Target, a lamin tail domain-containing protein from Halobacteriales (possibly a single domain of it): MTNDQERVHPTTLVLDEIHENPADRDAHHLNEEFVAFENDGPLPLAIGGWTVADESGAEYRFPKGTSLEAGERLVLRSGSGTDTDSTLYWSASEPVWANPGDTVVVRDAEGRVRIRESYNE

Starting binder, a nanobody: QVQLQESGGGLVQSGGSLRLSCAASRNISDFSMLGWYRQAPGNQRELVASINSYGFIKYVDSVKGRFTISRDIAENTVYLQMNSLNPEDTAVYYCKGRIIYIDSTHRYWGKGTQVTVSS

This is the structural model for those sequences.
Amino acid sequence: MTNDQERVHPTTLVLDEIHENPADRDAHHLNEEFVAFENDGPLPLAIGGWTVADESGAEYRFPKGTSLEAGERLVLRSGSGTDTDSTLYWSASEPVWANPGDTVVVRDAEGRVRIRESYNE
Amino acid sequence: QVQLQESGGGLVQSGGSLRLSCAASRNISDFSMLGWYRQAPGNQRELVASINSYGFIKYVDSVKGRFTISRDIAENTVYLQMNSLNPEDTAVYYCKGRIIYIDSTHRYWGKGTQVTVSS
């Protein structure tokens, strides 16, 4: 009998930083809210179609073709902007990462959990 | 328990140099990443320099060519050599270490050391 929590599958993708919404929680500060990932492995990592979600089920899907070279860092900001090689934008209309605490869940393209990390402010 | 302790901060004139040290309470080869962040008043903490367990080094663009990260495994110490300092480098500098376990990632921060660059 497996346990009642989904298993975390190994990956070289690491959640390096979590910067939840500023205390005032207004929409003008959405881009101050972000998570930062790093490929902590020696080989390129393809993450197209992987998803990032909070406890409430708000979900972001990495564009097809997204990849990280070895040691590369990628920032996902909650607000709007123009994607670059190093920064992607969720374009959420409200804060994603709760200040009192939340859980960051990353799933691969097959839906397997690759990261599950909880934080408290 | 993992502890990181910074030293080497201080007041320096523009154009000067400082060397920051970060002593770790455990073998620094156990970290998947060691690095330096800085925070000026009113700003978010930003990455300055890092080195991972595969030897990949990253610098923020504003310090490239001026700062050098290195480590001494025998001394359990990570260094940041800061040359050609300017007032915009003024900040508290923090050492960060990351250890990856199969089901968790642990992140450790030092208490910080102040660097002040006068014009």

Residues are numbered sequentially along each chain, without an antibody numbering scheme. All structures and binding effects here are computed; none is measured.

The site is an acidic face of the target, formed by strand residues V14 to H19, E38 and G71 to R73, and by loops that include D40 to P42. In the starting complex, the binder's CDR3 directs K96, R98 and R107 toward the target's carboxylates, while its CDR2 lays Y54, F56 and K58 against target D40 to P42, A70 and R73. Each mutant is made from the running best and compared with it.

Here is what F56V and D103N do to this binder: they leave predicted affinity about unchanged. Valine touches target A70 as phenylalanine does, so the ring appears dispensable. Neither side chain at binder position 103 makes a steady contact. The starting design remains the running best.

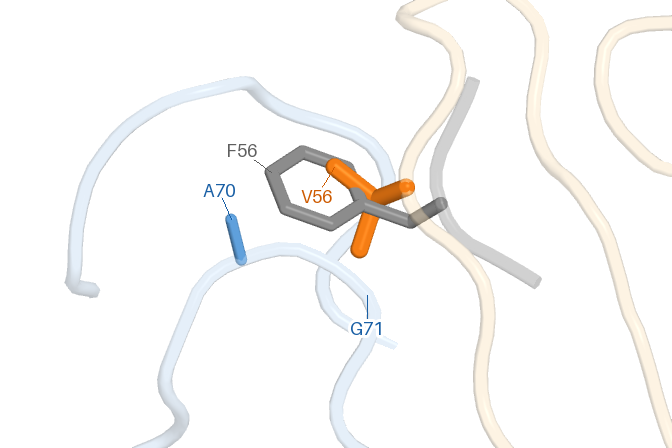
F56V beside target A70 and G71, with the old side chain gray, the new one orange and target residues blue. Only one of the repeated predictions is pictured each time, with dashes for its possible hydrogen bonds; some don't hold up in repeat predictions, and the text doesn't count them.

It is through Y54K and D103Y that the binder is next modified, and its predicted affinity falls sharply. Binder Y54 normally covers target D40, G41 and P42, a surface that probably suits a flat ring better than a flexible lysine. The mutant cannot be placed reliably, however, and the new tyrosine may share the blame.

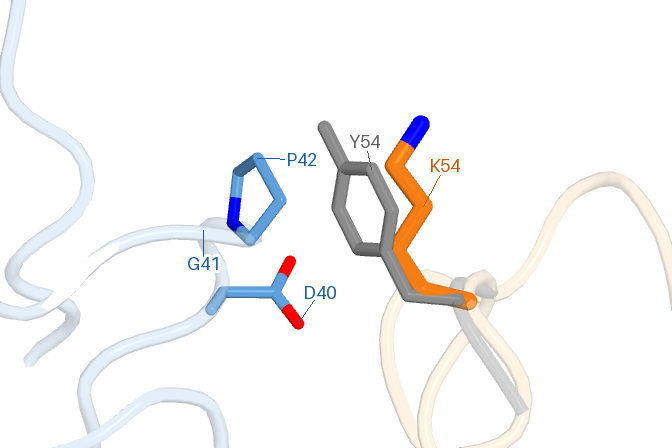
Y54K near target D40, G41 and P42.

F56R and I100D make predicted binding much weaker. No dependable complex emerges. One substitution puts a charge at the nonpolar contact with target A70. The other replaces a side chain lying against target V14 and D40 with a carboxylate, which D40 would be expected to repel.

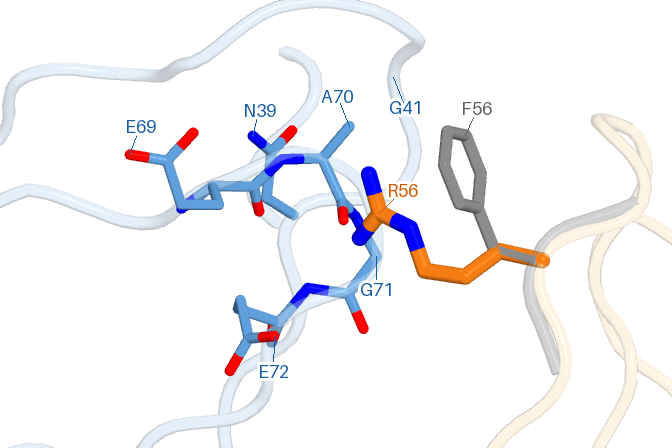
F56R laid onto the earlier pose, near target A70, G71 and their neighbors.

With D103K and R107Q, predicted affinity drops. Glutamine preserves the arginine's hydrogen bonds to the backbone of target L15 and D16, but loses its salt bridge to target E117. Binder I100 also leaves target V14. Since the new lysine finds no steady partner, the missing salt bridge is the likelier cause.

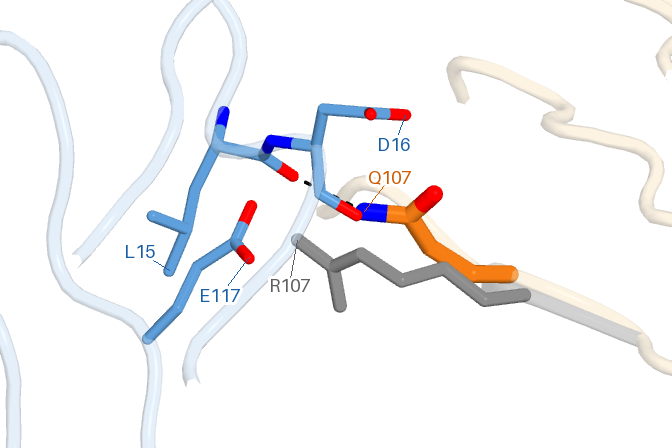
R107Q with target L15, D16 and E117.

When F56I and I102L modify the binder, predicted affinity rises. Isoleucine keeps the contact with target A70, and binder position 102 stays clear of the target. Elsewhere, binder Y37 gains a hydrogen bond to target E17, while binder I100 loses touch with target V14. These small changes do not clearly explain the gain. Both substitutions pass into the running best.

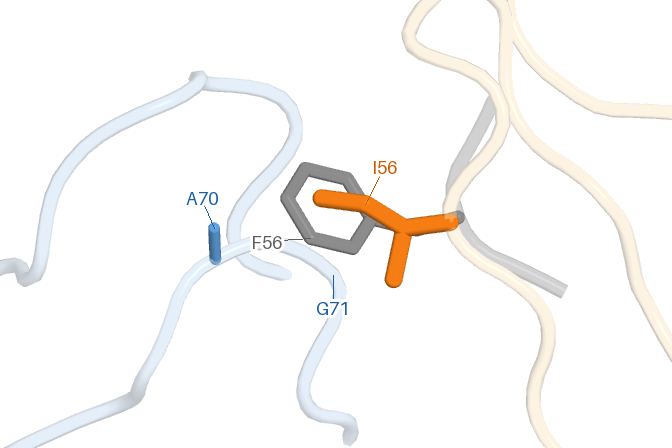
F56I beside target A70 and G71.

R98E and T105V make computed binding far weaker. The mutant has no trustworthy placement. Binder R98 forms salt bridges with target D16, E38 and D40, so a glutamate there probably turns attraction into repulsion. Valine also lacks the hydroxyl with which binder T105 can hydrogen-bond to target E117.

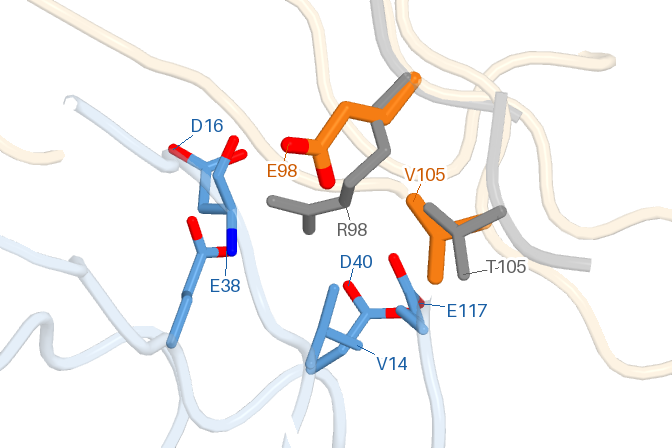
R98E and T105V laid onto the earlier pose, with target V14, D16, E38, D40 and E117.

Here is what S32Y and R107N do: they lower predicted affinity greatly. The binding geometry becomes uncertain. Asparagine has neither the reach nor the charge that lets arginine join the target's L15 and D16 backbone to E117. Tyrosine may also be too bulky where serine only grazes target D40.

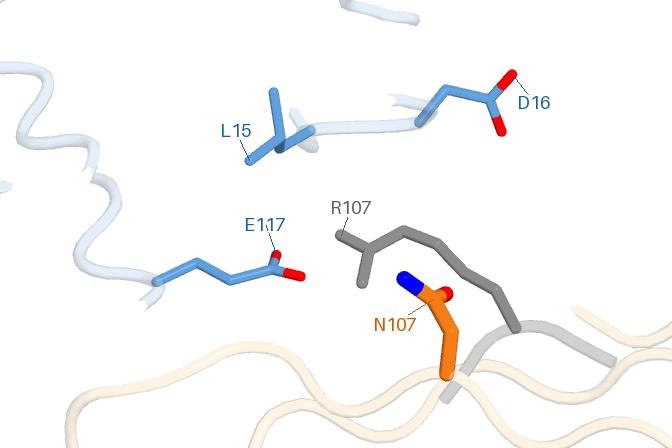
R107N near target L15, D16 and E117.

It is through K58R and I100R that the binder changes next, and its predicted affinity rises. Position 58 touches target G71 with either side chain. Binder R100, replacing a loosely engaged isoleucine, lies along target V14, hydrogen-bonds to the backbone of target T11 and forms a salt bridge with target D40. This pairing of a greasy stem and a charged tip plausibly supplies the gain, although binder Y37 loses its bond to target E17. The mutant becomes the running best.

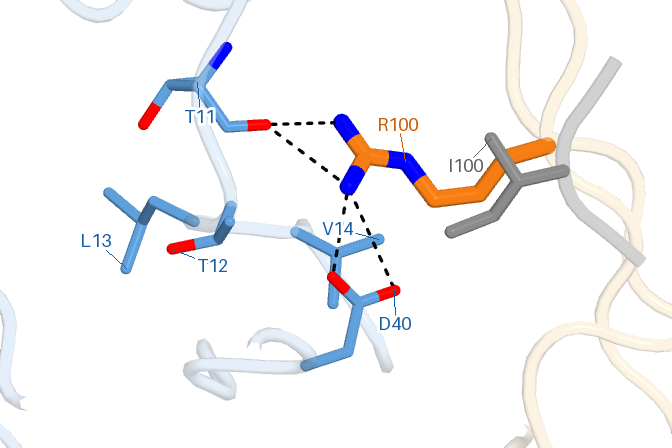
I100R with target T11 to V14 and D40.

S32K and R107I make predicted binding weaker. Lysine, like serine, only brushes target D40, so its charge seems to earn little. Isoleucine gives up the arginine's backbone hydrogen bonds and its salt bridge to target E117. Binder R98 also loses its salt bridge to target D40.

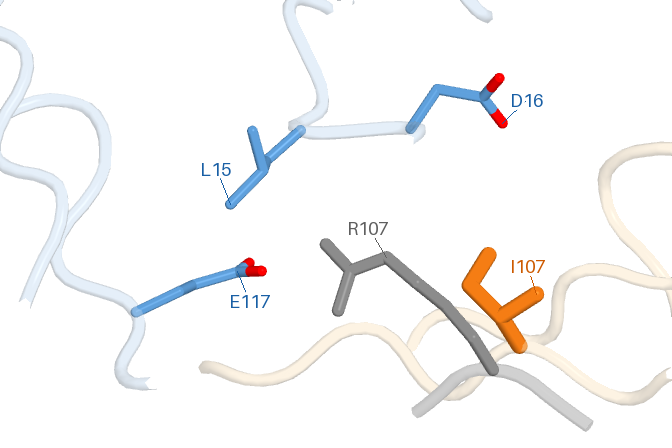
R107I with target L15, D16 and E117.

R58Q and R100Y lower predicted affinity. Glutamine adds a hydrogen bond to the backbone of target G71 and a contact with target E72. Tyrosine, however, keeps none of the arginine's contacts with target T11, V14 and D40, and binder R107 releases the backbone of target D16. These losses apparently outweigh the additions.

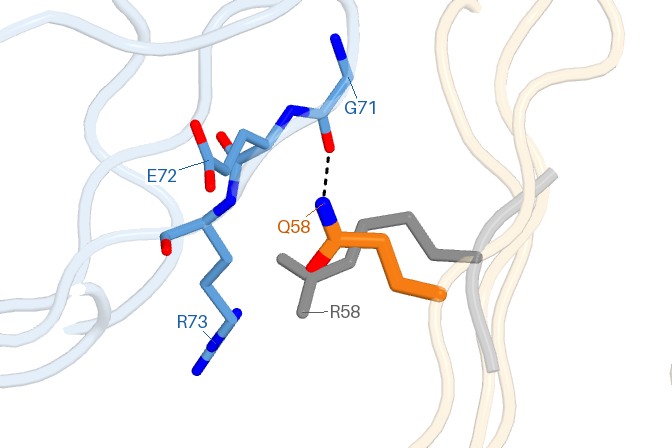
R58Q with target G71, E72 and R73.

When R58D and K96R are introduced, predicted affinity falls steeply. The binder adopts a different orientation. Its position 58 moves from target G71 to P42, and its position 96 abandons target D16 for E38 and D40. The salt bridges in this arrangement evidently do not compensate for leaving the old one.

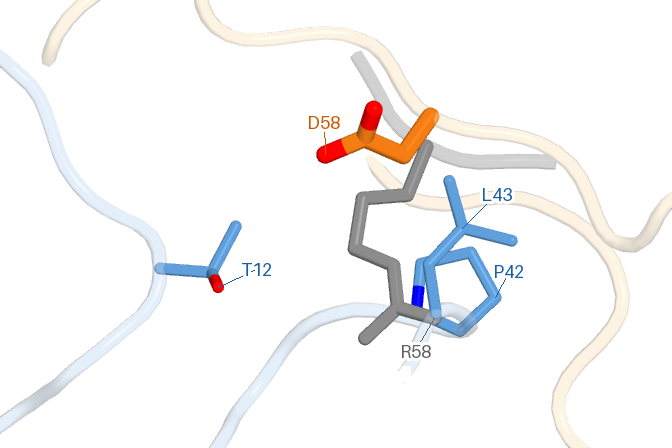
R58D near target T12, P42 and L43, with the old binder laid onto the new pose.

S32A and R100H make predicted binding scarcely different. Alanine skims target D40 as serine does. Histidine retains the contact with target V14 and hydrogen-bonds to D40, suggesting that a salt bridge is not essential here. Its bond to target T11 is absent, and binder R58 and R107 also shed contacts, at little apparent cost. The running best is unchanged.

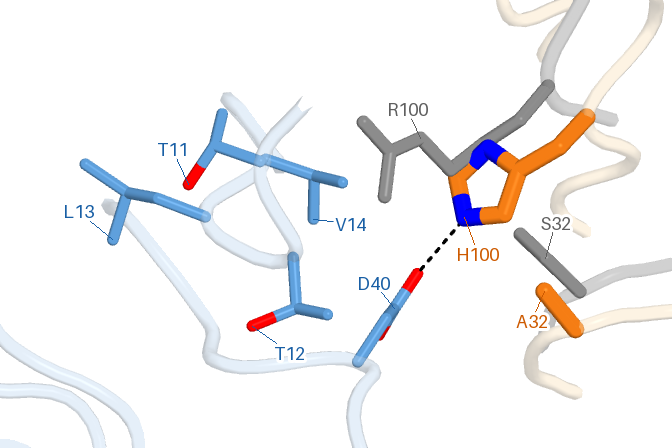
R100H and S32A with target T11 to V14 and D40.

Here is what R58N and K96A do to this binder: they raise predicted affinity. Alanine surrenders the lysine's salt bridge and backbone hydrogen bond to target D16, and the binder shifts. Asparagine rests against target R73 in place of G71. In the binder's framework, Q44 trades target E32 for hydrogen bonds to E20, and the L47 backbone bonds to target E17. Binder I56 leaves target A70, and binder R100 leaves target T11. Shorter side chains may allow this new seating, though neither substitution can be credited alone. Both enter the running best.

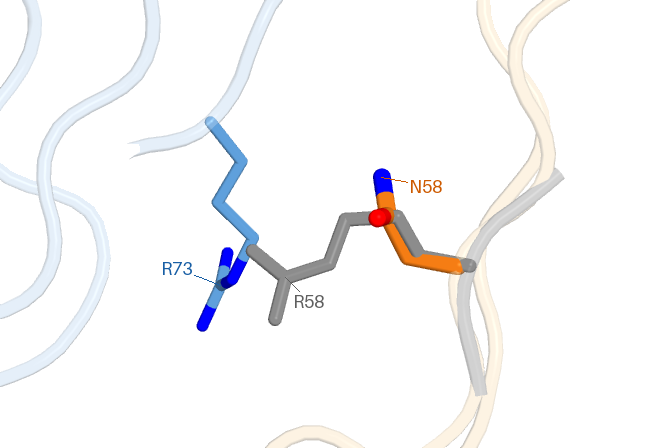
R58N beside target R73, with the old binder laid onto the new pose.

It is through N58R and D103G that this design is modified, and its predicted affinity falls. Arginine spreads across target G71, E72 and R73, while glycine exchanges the aspartate's contact with target P10 for a backbone hydrogen bond to target R116. The binder shifts and recovers several older contacts, but its Q44 loses target H19 and E20, which may matter more.

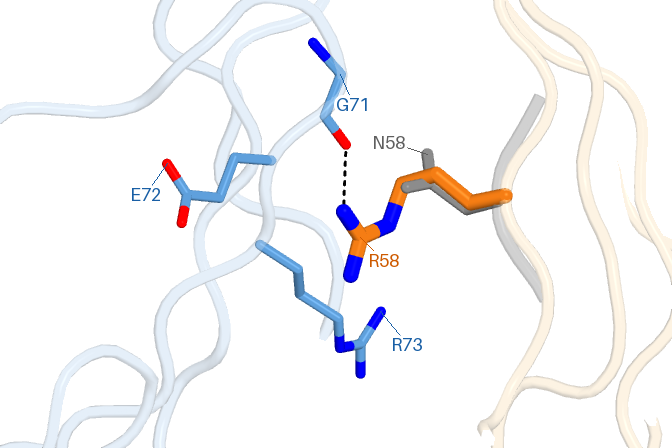
N58R with target G71, E72 and R73, the old binder laid onto the new pose.

A96K and R107V make predicted binding much weaker. Lysine regains its bonds to target D16, but valine keeps neither the arginine's hydrogen bond to the target L15 backbone nor its salt bridge, by now made with D16. The binder shifts, again pulling its Q44 from target H19 and E20. Lysine at 96 seems a poor stand-in for arginine at 107.

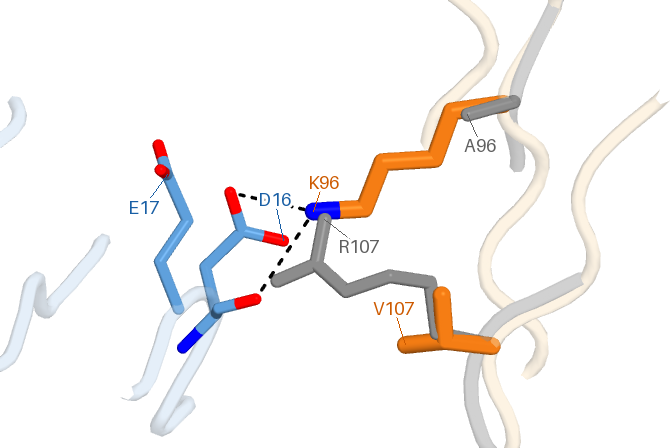
R107V and A96K near target D16 and E17, with the old binder laid onto the new pose.

A96K paired with D103G lowers predicted affinity. Lysine again engages target D16, and binder R100 and R107 regain target T11 and E117, respectively. Glycine loses target P10, however, and binder N52 and Y54 lose hydrogen bonds to the target backbone at G71, D40 and G41. The loosened CDR2 may explain the decline, but either substitution could be responsible.

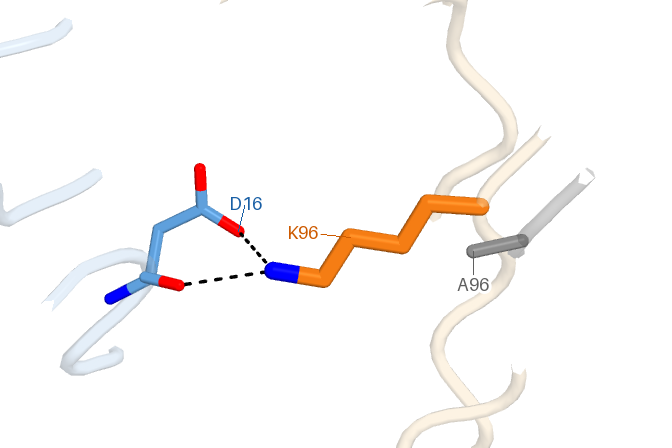
A96K with target D16.

When N52K and R98T modify the binder, predicted affinity falls sharply. No reliable complex is obtained. Threonine cannot replace the arginine's salt bridges to target D16, E38 and D40, and lysine may disrupt the asparagine's hydrogen bond to the target G71 backbone.

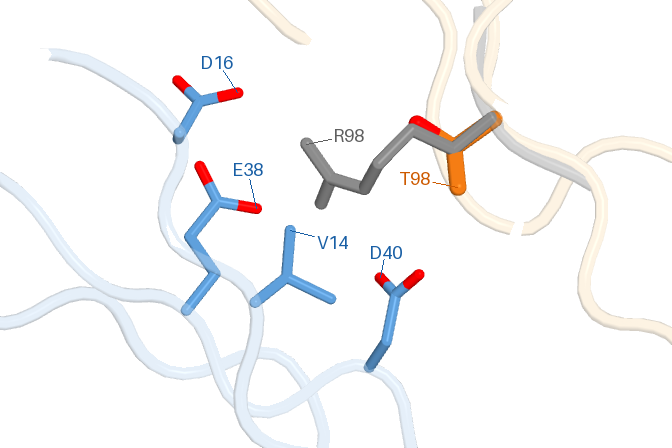
R98T laid onto the earlier pose, with target V14, D16, E38 and D40.

The best design overall carries F56I, K58N, K96A, I100R and I102L. It is predicted to bind far better than the starting nanobody, with moderate confidence in its modelled interface.

Final binder: QVQLQESGGGLVQSGGSLRLSCAASRNISDFSMLGWYRQAPGNQRELVASINSYGIINYVDSVKGRFTISRDIAENTVYLQMNSLNPEDTAVYYCAGRIRYLDSTHRYWGKGTQVTVSS

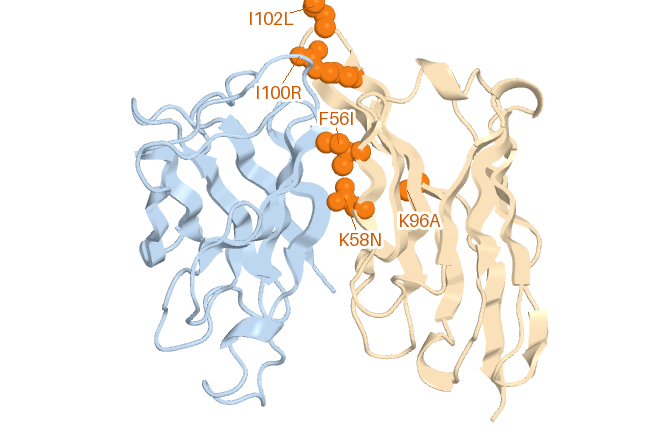
The final complex, with the target pale blue, the binder pale orange and side chains that differ from the start as orange spheres.

Against this target, the predictions favor well-placed arginines. Binder R98 bridges target D16, E38 and D40, and binder R107 joins a carboxylate to the backbone around target L15. Every mutant replacing either fares worse, although each carries a second substitution. Binder position 100 suits a side chain that can lie against the target and donate a hydrogen bond near D40, with arginine or histidine preferred to tyrosine or aspartate.

In CDR2, the predictions favor asparagine at 52, tyrosine at 54 over the target's D40 to P42 loop, and an aliphatic residue at 56. Asparagine at 58 together with alanine at 96 accompanies the preferred seating, in which binder Q44 and L47 reach target E20 and E17. They argue against carboxylates facing the acidic cluster, glycine at binder position 103, and the assumption that any extra positive charge will help on an acidic surface.